# Tuning an antibody against a BrnT family toxin

Target, a bacterial BrnT family toxin: MEYKWDETKNEANIRKHKIDFSDVPAVFKGAMLIDYADRFDYGEDRWIGMGLLYGIVVVVVFTEPGEDTLRIISARKGVATEAESFGYG

Starting antibody Fv: VH: QVQLVQSGAEVKKPGASVKVSCKAFGYLSTRPYIHWVRQAPGQGLEWVGWIHPKLGLTNYAQKFQGRVTMTRDTSISTAYMELSRLRSDDTAVYYCARLEYSFDLPIKLDYWGQGTMVTVSS VL: DIQMTQSPSSVSASVGDRVTIACRASQSISNNLNWYQQRPGKAPQLLIYAASSLYSGVPSRFSGSGSGTDFTLTINSLQPEDFATYYCQQSFFESWTFGGGTKLEIK

In silico complex, binder last:
């Protein structure tokens, strides 16, 4: 699995959410709840995943631009209601 | 409608590997996980792990870490579970299972494959 | 891994009885608990999801309750077709763990 991101978006994510995209690959290697979100502007499917980063629930928005390649769009800490939904179903 | 059709029974010797397939017909889920669950004769259900067949992401039960590999072929809608270094206590029926979710309900459908008997004997 | 402790391991009851099966998680799983019925020689079938939600086509004599760590499956007015083994299963983090099962024998 290869991971990619726009470094300008990563810098904004660090400022807003205090999460560096370089840490996010660890989330994809563990337990994770992944939902299909929608098809974005240029036809890439958008996914939303919830998982753990250092024991904290995080929500990651990402796309799959190619086979076995994920592009990280955003990552934030989950709120209590989202943490309760994690593993749901 | 989603159906899960598994490969046929296998007889293996200790130390060998087995690869079980699970073909999914149709899909409508935002959470299209394929779970693998086994059941030894006269015993309870034991979760082996899951694969996300679109993304190829996996998660394995700790007991199977290092011995199980789950893969998929998206072109034929098929998931695979391979268990290596087989032992006699790996003798079990192996099921693939899928819980389908809708956007407005947590669980919409419950599908299990027919099961694949794997017998490990000398 | 989250451990699931299910009790009793077996129960014998008569048609018309009320049967209660308990399941305990080693840590809080909120409402992320399912109940399955397995008849001999068949794959498991979902009965209850999200602790208390009845799966489509399941008779209303089945009900689930609980949240956090302690959960209960109740079968009201037991029927002959309810002879089976019942499993609880946690789905927290999409990492499944099954209870040990409860074999229900009908007198």
């Amino acid at each position: 699995m290869e991971y990619k991101w726009d470094e300008t978006k990563n810098e904004a994510n660090i400022r807003k959410h205090k999460i560096d995209f370089s840490d996010v690959p660890a989330v994809f290697k563990g337990a994770m709840l992944i939902d299909y979100a929608d098809r974005f502007d240029y036809g890439e499917d958008r996914w939303i995943g919830m998982g753990l980063l250092y024991g904290i629930v995080v929500v990651v928005v990402f796309t799959e631009p190619g086979e076995d390649t994920l592009r990280i769009i955003s990552a934030r800490k989950g709120v209590a209601t989202e943490a309760e939904s994690f593993g749901y179903g | 409608q989603v159906q899960l059709v598994q490969s046929g029974a296998e007889v293996k010797k200790p130390g060998a590997s087995v690869k079980v397939s699970c073909k999914a017909f149709g899909y409508l889920s935002t959470r299209p996980y394929i779970h693998w669950v086994r059941q030894a004769p006269g015993q309870g259900l034991e979760w082996v792990g899951w694969i996300h067949p679109k993304l190829g992401l996996t998660n394995y039960a700790q007991k199977f870490q290092g011995r199980v590999t789950m893969t998929r072929d998206t072109s034929i809608s098929t998931a695979y579970m391979e268990l290596s270094r087989l032992r006699s206590d790996d003798t079990a029926v192996y099921y693939c299972a899928r819980l389908e979710y809708s956007f407005d309900l947590p669980i919409k459908l419950d599908y299990w494959g027919q099961g694949t008997m794997v017998t490990v004997s000398s | 891994d989250i451990q699931m402790t299910q009790s009793p391991s077996s129960v014998s009851a008569s048609v018309g009885d009320r049967v209660t099966i308990a399941c305990r998680a080693s840590q809080s799983i909120s409402n992320n608990l399912n109940w399955y019925q397995q008849r001999p020689g068949k794959a498991p079938q979902l009965l209850i999801y999200a602790a208390s939600s009845l799966y489509s086509g399941v008779p209303s004599r089945f009900s689930g309750s609980g949240s956090g760590t302690d959960f209960t499956l109740t079968i009201n007015s037991l029927q002959p077709e309810d002879f089976a083994t019942y499993y609880c299963q946690q789905s927290f983090f999409e990492s499944w763990t099954f209870g040990g099962g409860t074999k229900l024998e009908i007198k």

All structures and binding outcomes here were predicted by computer, and none was measured.

## Trial 1: H:H52L + L:N32T

Predicted binding was weaker with H:H52L + L:N32T than with the starting design. (H: and L: mark the antibody's heavy and light chains, each numbered sequentially; target residues have no prefix.)

H:H52 had rested against I34 and W47 on the target's strands, while L:N32 had hydrogen-bonded to the backbone of Y88. Leucine lacks histidine's flat, polar ring, and threonine has a shorter reach than asparagine. Either might have mattered, but the variant could not be placed reliably on the target.

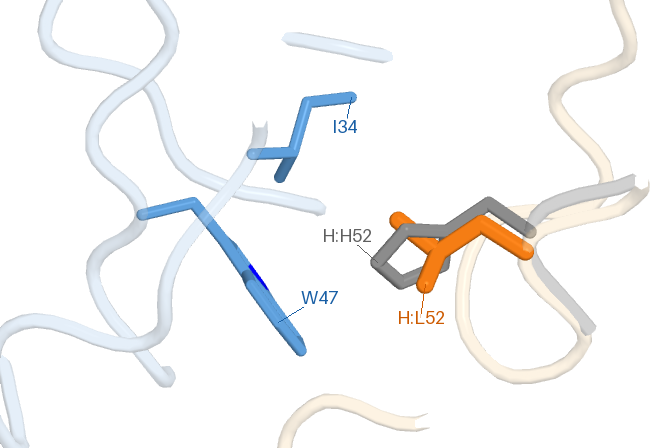
H:H52L beside I34 and W47, with the old side chain in gray, the new one in orange and target residues in blue. In every panel, a dashed line is a polar contact in that particular model; some don't hold up in repeat predictions, and the text doesn't count them.

## Trial 2: H:T30A + H:R31L

H:T30A + H:R31L performed about as well as the start in silico and was not kept. Alanine touched Y36 without threonine's backbone hydrogen bond to it. Leucine gave up arginine's salt bridge with D35 and its contact with L33, finding no lasting partner. Meanwhile, H:Y101 reached L33 and H:F103 reached L33 and I34, so hydrophobic packing may have offset the polar losses.

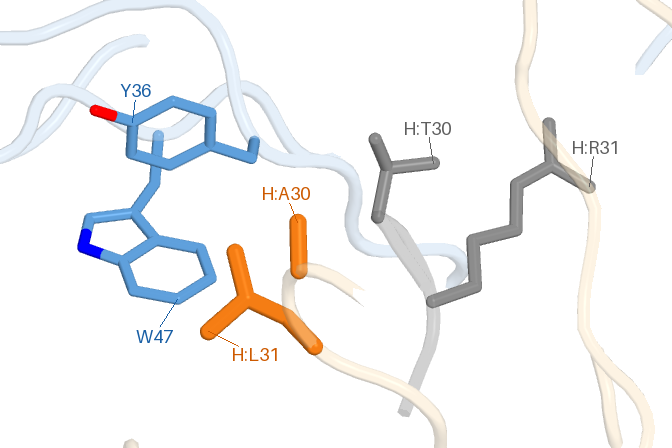
H:T30A + H:R31L near Y36 and W47, with the old binder overlaid on the new pose.

## Trial 3: H:T30K + L:F92I

H:T30K + L:F92I strengthened predicted binding and became the current lead. Lysine preserved the backbone hydrogen bond with Y36 and also lay against D35, a suitable neighbor for a long, positive side chain. L:I92 met the hydrophobic helix residue F86, whereas phenylalanine had made no consistent contact.

Elsewhere, H:F103 gained Y36, L:F93 gained Y88, and L:N32 moved its hydrogen bond from the backbone of Y88 to that of S85. The added packing plausibly helped, though neither mutation was tested alone.

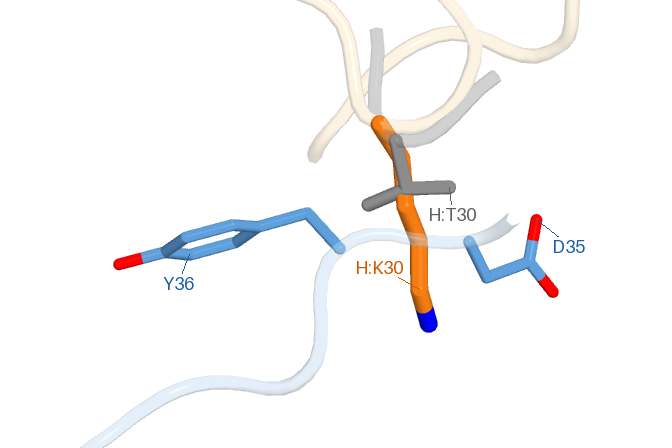
H:T30K with target residues D35 and Y36.

## Trial 4: H:H52T + H:L57H

The H:H52T + H:L57H variant underperformed the current lead by a wide margin in silico and had no dependable pose. H:H52 had covered I34 and W47, and H:L57 had nestled among M1, F28 and L70. Shrinking one side chain and making the other polar probably suited this greasy surface poorly.

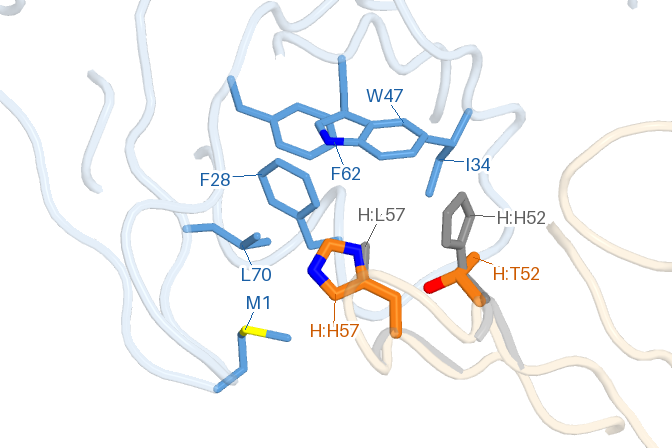
H:H52T + H:L57H overlaid on the earlier pose, among M1, F28, I34, W47, F62 and L70.

## Trial 5: H:Y101F

H:Y101F left predicted binding essentially unchanged and was set aside. Neither ring engaged the target consistently, so removing the hydroxyl apparently mattered little in this background.

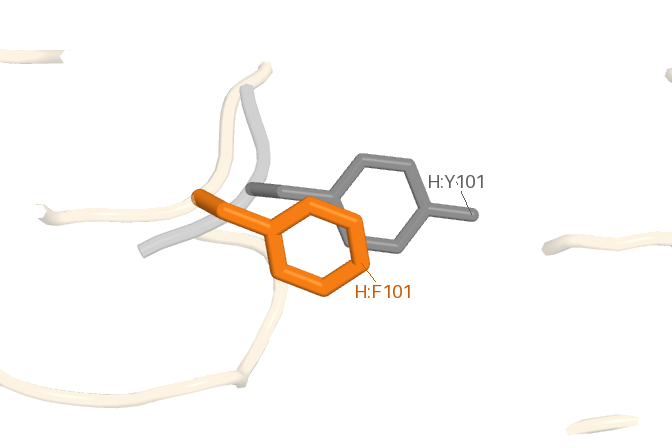
H:Y101F, with no target residue near enough to draw.

## Trial 6: H:H52L + H:L55N

With H:H52L + H:L55N, predicted binding was much weaker. In the current lead, H:H52 touched I34 and W47, and H:L55 lay against W47, F62 and E64. The variant gave no trustworthy complex, but losing a ring and putting a polar amide beside aromatic residues likely disrupted the packing around W47.

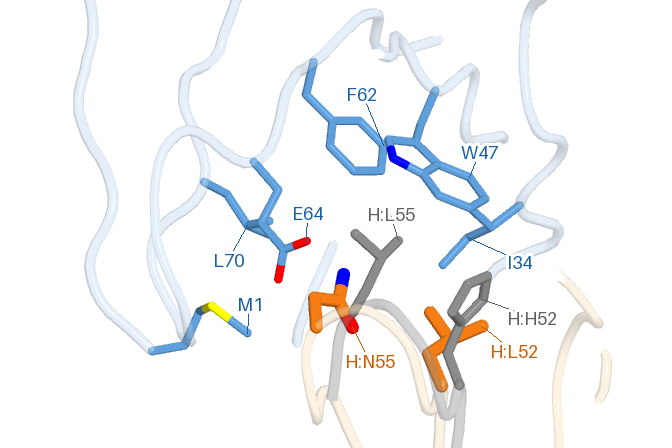
H:H52L + H:L55N overlaid on the earlier pose, with M1, I34, W47, F62, E64 and L70.

## Trial 7: H:T58N

On its own, H:T58N sharply weakened predicted binding. Threonine had only grazed F28, and asparagine held no contact. The larger differences lay elsewhere: the salt bridges from H:K54 to E64 and from H:R72 to D68 disappeared, and H:F103 shifted from Y36 to L33, I48 and M50. This suggested an indirect effect, perhaps on the shape of CDR-H2, the second heavy-chain binding loop.

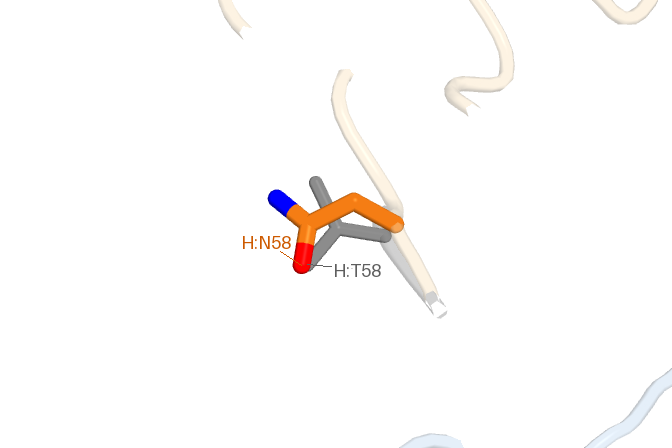
H:T58N, with no target residue within drawing range.

## Trial 8: H:L55I + H:N59D

H:L55I + H:N59D fell far short of the current lead in silico, and its pose was uncertain. H:L55 had fitted against W47, F62 and E64, and H:N59 against A31. Isoleucine branches closer to the backbone and may have fitted badly despite being hydrophobic, while aspartate added charge beside a nonpolar residue. Their effects could not be separated.

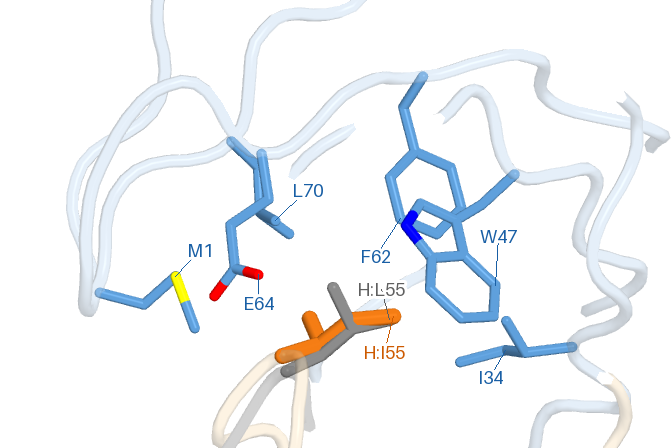
H:L55I among M1, I34, W47, F62, E64 and L70.

## Trial 9: H:K30R + H:T58S

Predicted binding held level with H:K30R + H:T58S, so the current lead stayed. Arginine leaned on Y36 in place of lysine's D35 contact and backbone hydrogen bond, and H:F103 let go of Y36. Serine lost the faint touch on F28. Keeping a positive charge and a small hydroxyl side chain may explain the tolerance.

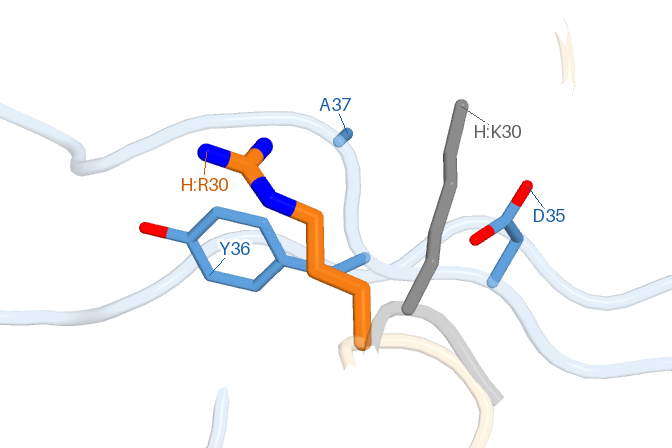
H:K30R alongside D35, Y36 and A37.

## Trial 10: H:K30R + H:G56D

Pairing the same arginine differently, as H:K30R + H:G56D, made predicted binding far weaker. H:R30 formed a salt bridge with D35 and both hydrogen-bonded and packed with Y36. However, where glycine had brushed M1, H:D56 brought a negative charge close to D68. The salt bridges to E64 and D68 were lost, as was H:L57's contact with M1. Since arginine had been tolerated in trial 9, repulsion from the aspartate was the likelier cause.

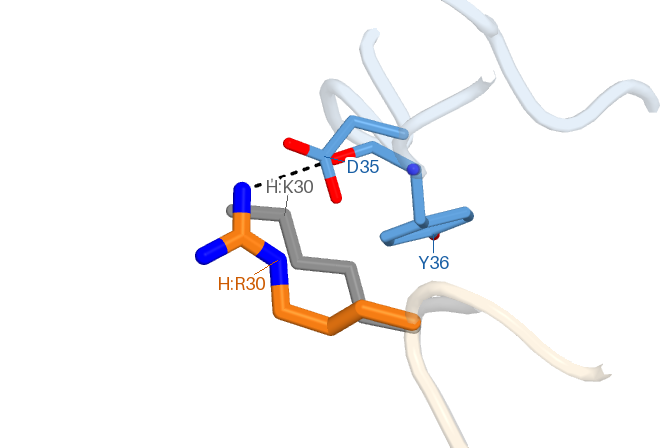
H:K30R next to D35 and Y36.

## Trial 11: H:T58V + L:I29L

H:T58V + L:I29L roughly matched the current lead in silico and was not carried forward. Valine skimmed F28 as threonine had, and neither L:I29 nor L:L29 engaged the target, although L:E94 lost contact with L33. Valine resembles threonine in shape, so the hydroxyl of H:T58 appeared dispensable.

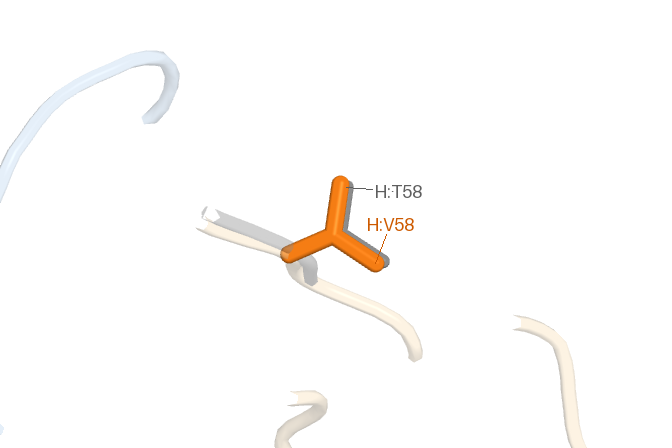
H:T58V, with no target residue close enough to appear.

## Trial 12: H:P32Y + H:Y101F

Predicted binding was much stronger with H:P32Y + H:Y101F, which became the current lead. Neither H:P32 nor H:Y32 made a lasting target contact, but H:F101 now lay across L33, I34 and D35, where tyrosine had found no hold. H:K30 traded its backbone hydrogen bond with Y36 for a D45 salt bridge and packing against W47, and H:N59 reached G30. H:R31 left L33, and H:F103 left Y36.

H:Y101F alone had been neutral, so replacing proline may have rearranged the loops and let the nonpolar ring settle onto the strand. H:P32Y was never tested alone.

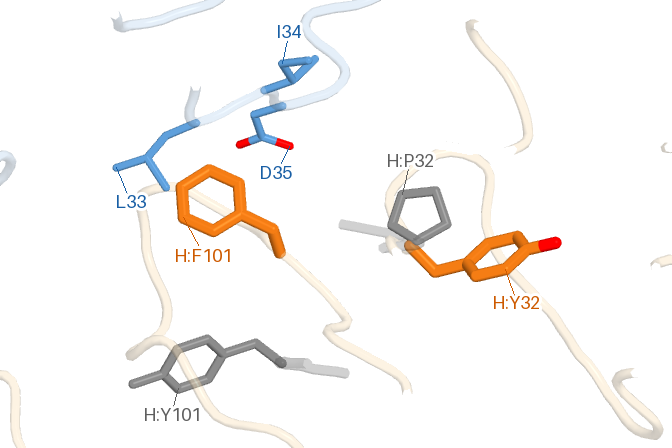
H:P32Y + H:Y101F with L33, I34 and D35, the old binder overlaid on the new pose.

## Trial 13: H:W50R + H:N59D

H:W50R + H:N59D underperformed the current lead in silico. Tryptophan had packed against M32, and asparagine against G30 and A31. Both replacements hydrogen-bonded to the M32 backbone, with arginine also touching L33 and aspartate retaining A31. H:Y33 gained L33 as H:F103 lost it, and the salt bridge from H:R72 to D68 broke. The new hydrogen bonds apparently did not repay those losses.

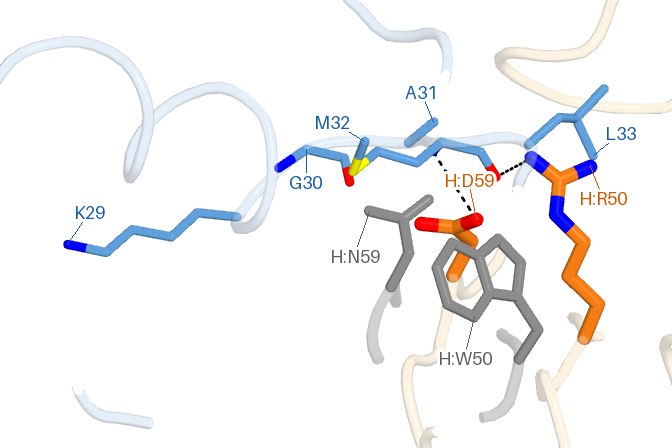
H:W50R + H:N59D beside the target stretch from K29 to L33.

## Trial 14: H:K54Q + L:E94D

H:K54Q + L:E94D made little difference to predicted binding and was not adopted. Glutamine maintained lysine's contact with W47 and hydrogen-bonded to E64. The shorter acid, L:D94, exchanged contact with target L52 for packing and a hydrogen bond with Y88. These looked like roughly even trades.

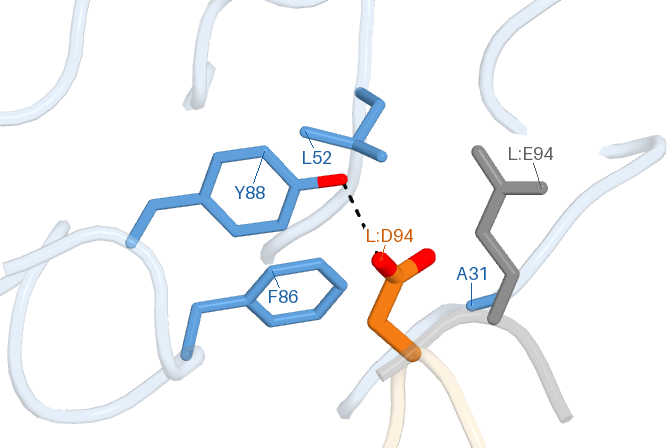
L:E94D with target residues A31, L52, F86 and Y88.

## Trial 15: L:S95P

L:S95P outperformed the current lead in silico and was kept. Neither serine nor proline held a target contact, so direct interactions did not explain the gain. Proline restricts the backbone and may have steadied CDR-L3 in a useful shape.

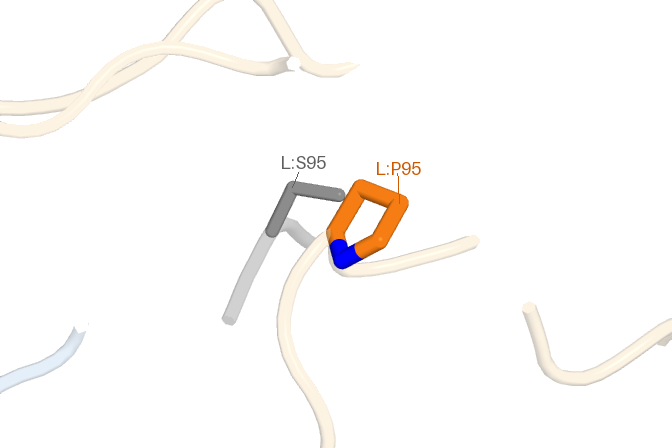
L:S95P, with no target residue near enough to show.

## The final design

The best design carried H:T30K + H:P32Y + H:Y101F + L:F92I + L:S95P. Its predicted binding was far stronger than the start's, and its interface was modelled with confidence.

Final sequence: VH: QVQLVQSGAEVKKPGASVKVSCKAFGYLSKRYYIHWVRQAPGQGLEWVGWIHPKLGLTNYAQKFQGRVTMTRDTSISTAYMELSRLRSDDTAVYYCARLEFSFDLPIKLDYWGQGTMVTVSS VL: DIQMTQSPSSVSASVGDRVTIACRASQSISNNLNWYQQRPGKAPQLLIYAASSLYSGVPSRFSGSGSGTDFTLTINSLQPEDFATYYCQQSIFEPWTFGGGTKLEIK

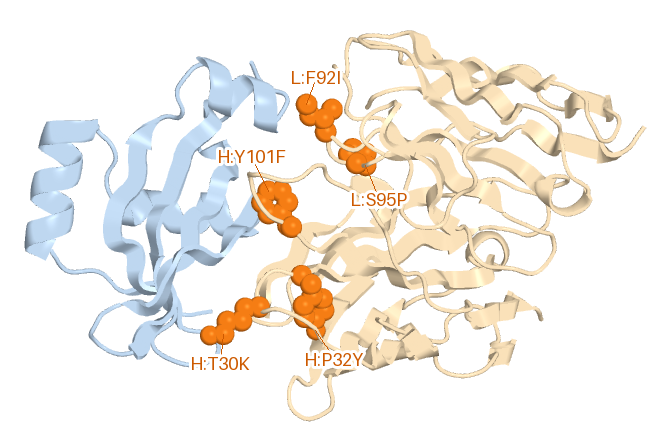
The final complex, with the target in pale blue, the binder in pale orange and side chains that differ from the start as orange spheres.

## What this target wants from a binder

The predictions favored aromatic and hydrophobic cover for the target's strands and neighboring residues. That meant histidine at H:52 against I34 and W47, leucine at H:55 against those and F62, leucine at H:57 against M1, F28 and L70, and tryptophan at H:50 against M32. H:F101 and H:F103 covered L33 and D35, while H:Y33 hydrogen-bonded to the backbone of M32 and I34.

Positive side chains complemented the surrounding acids: H:K30 paired with D45, H:R31 with D35, H:K54 with E64 and H:R72 with D68, although variants without the charge at H:31 or H:54 held level. On the light chain, nonpolar L:I92 and L:F93 ended up against G87. Positions without direct contacts counted too, with the models favoring proline at L:95, tyrosine at H:32 alongside H:F101, and threonine, serine or valine at H:58.

The predictions argued against asparagine at H:58 and an acid at H:56, near D68. Every variant that replaced H:W50, H:H52, H:L55 or H:L57, or put aspartate at H:59, also had weaker predicted binding, though those mutations were only tested in pairs.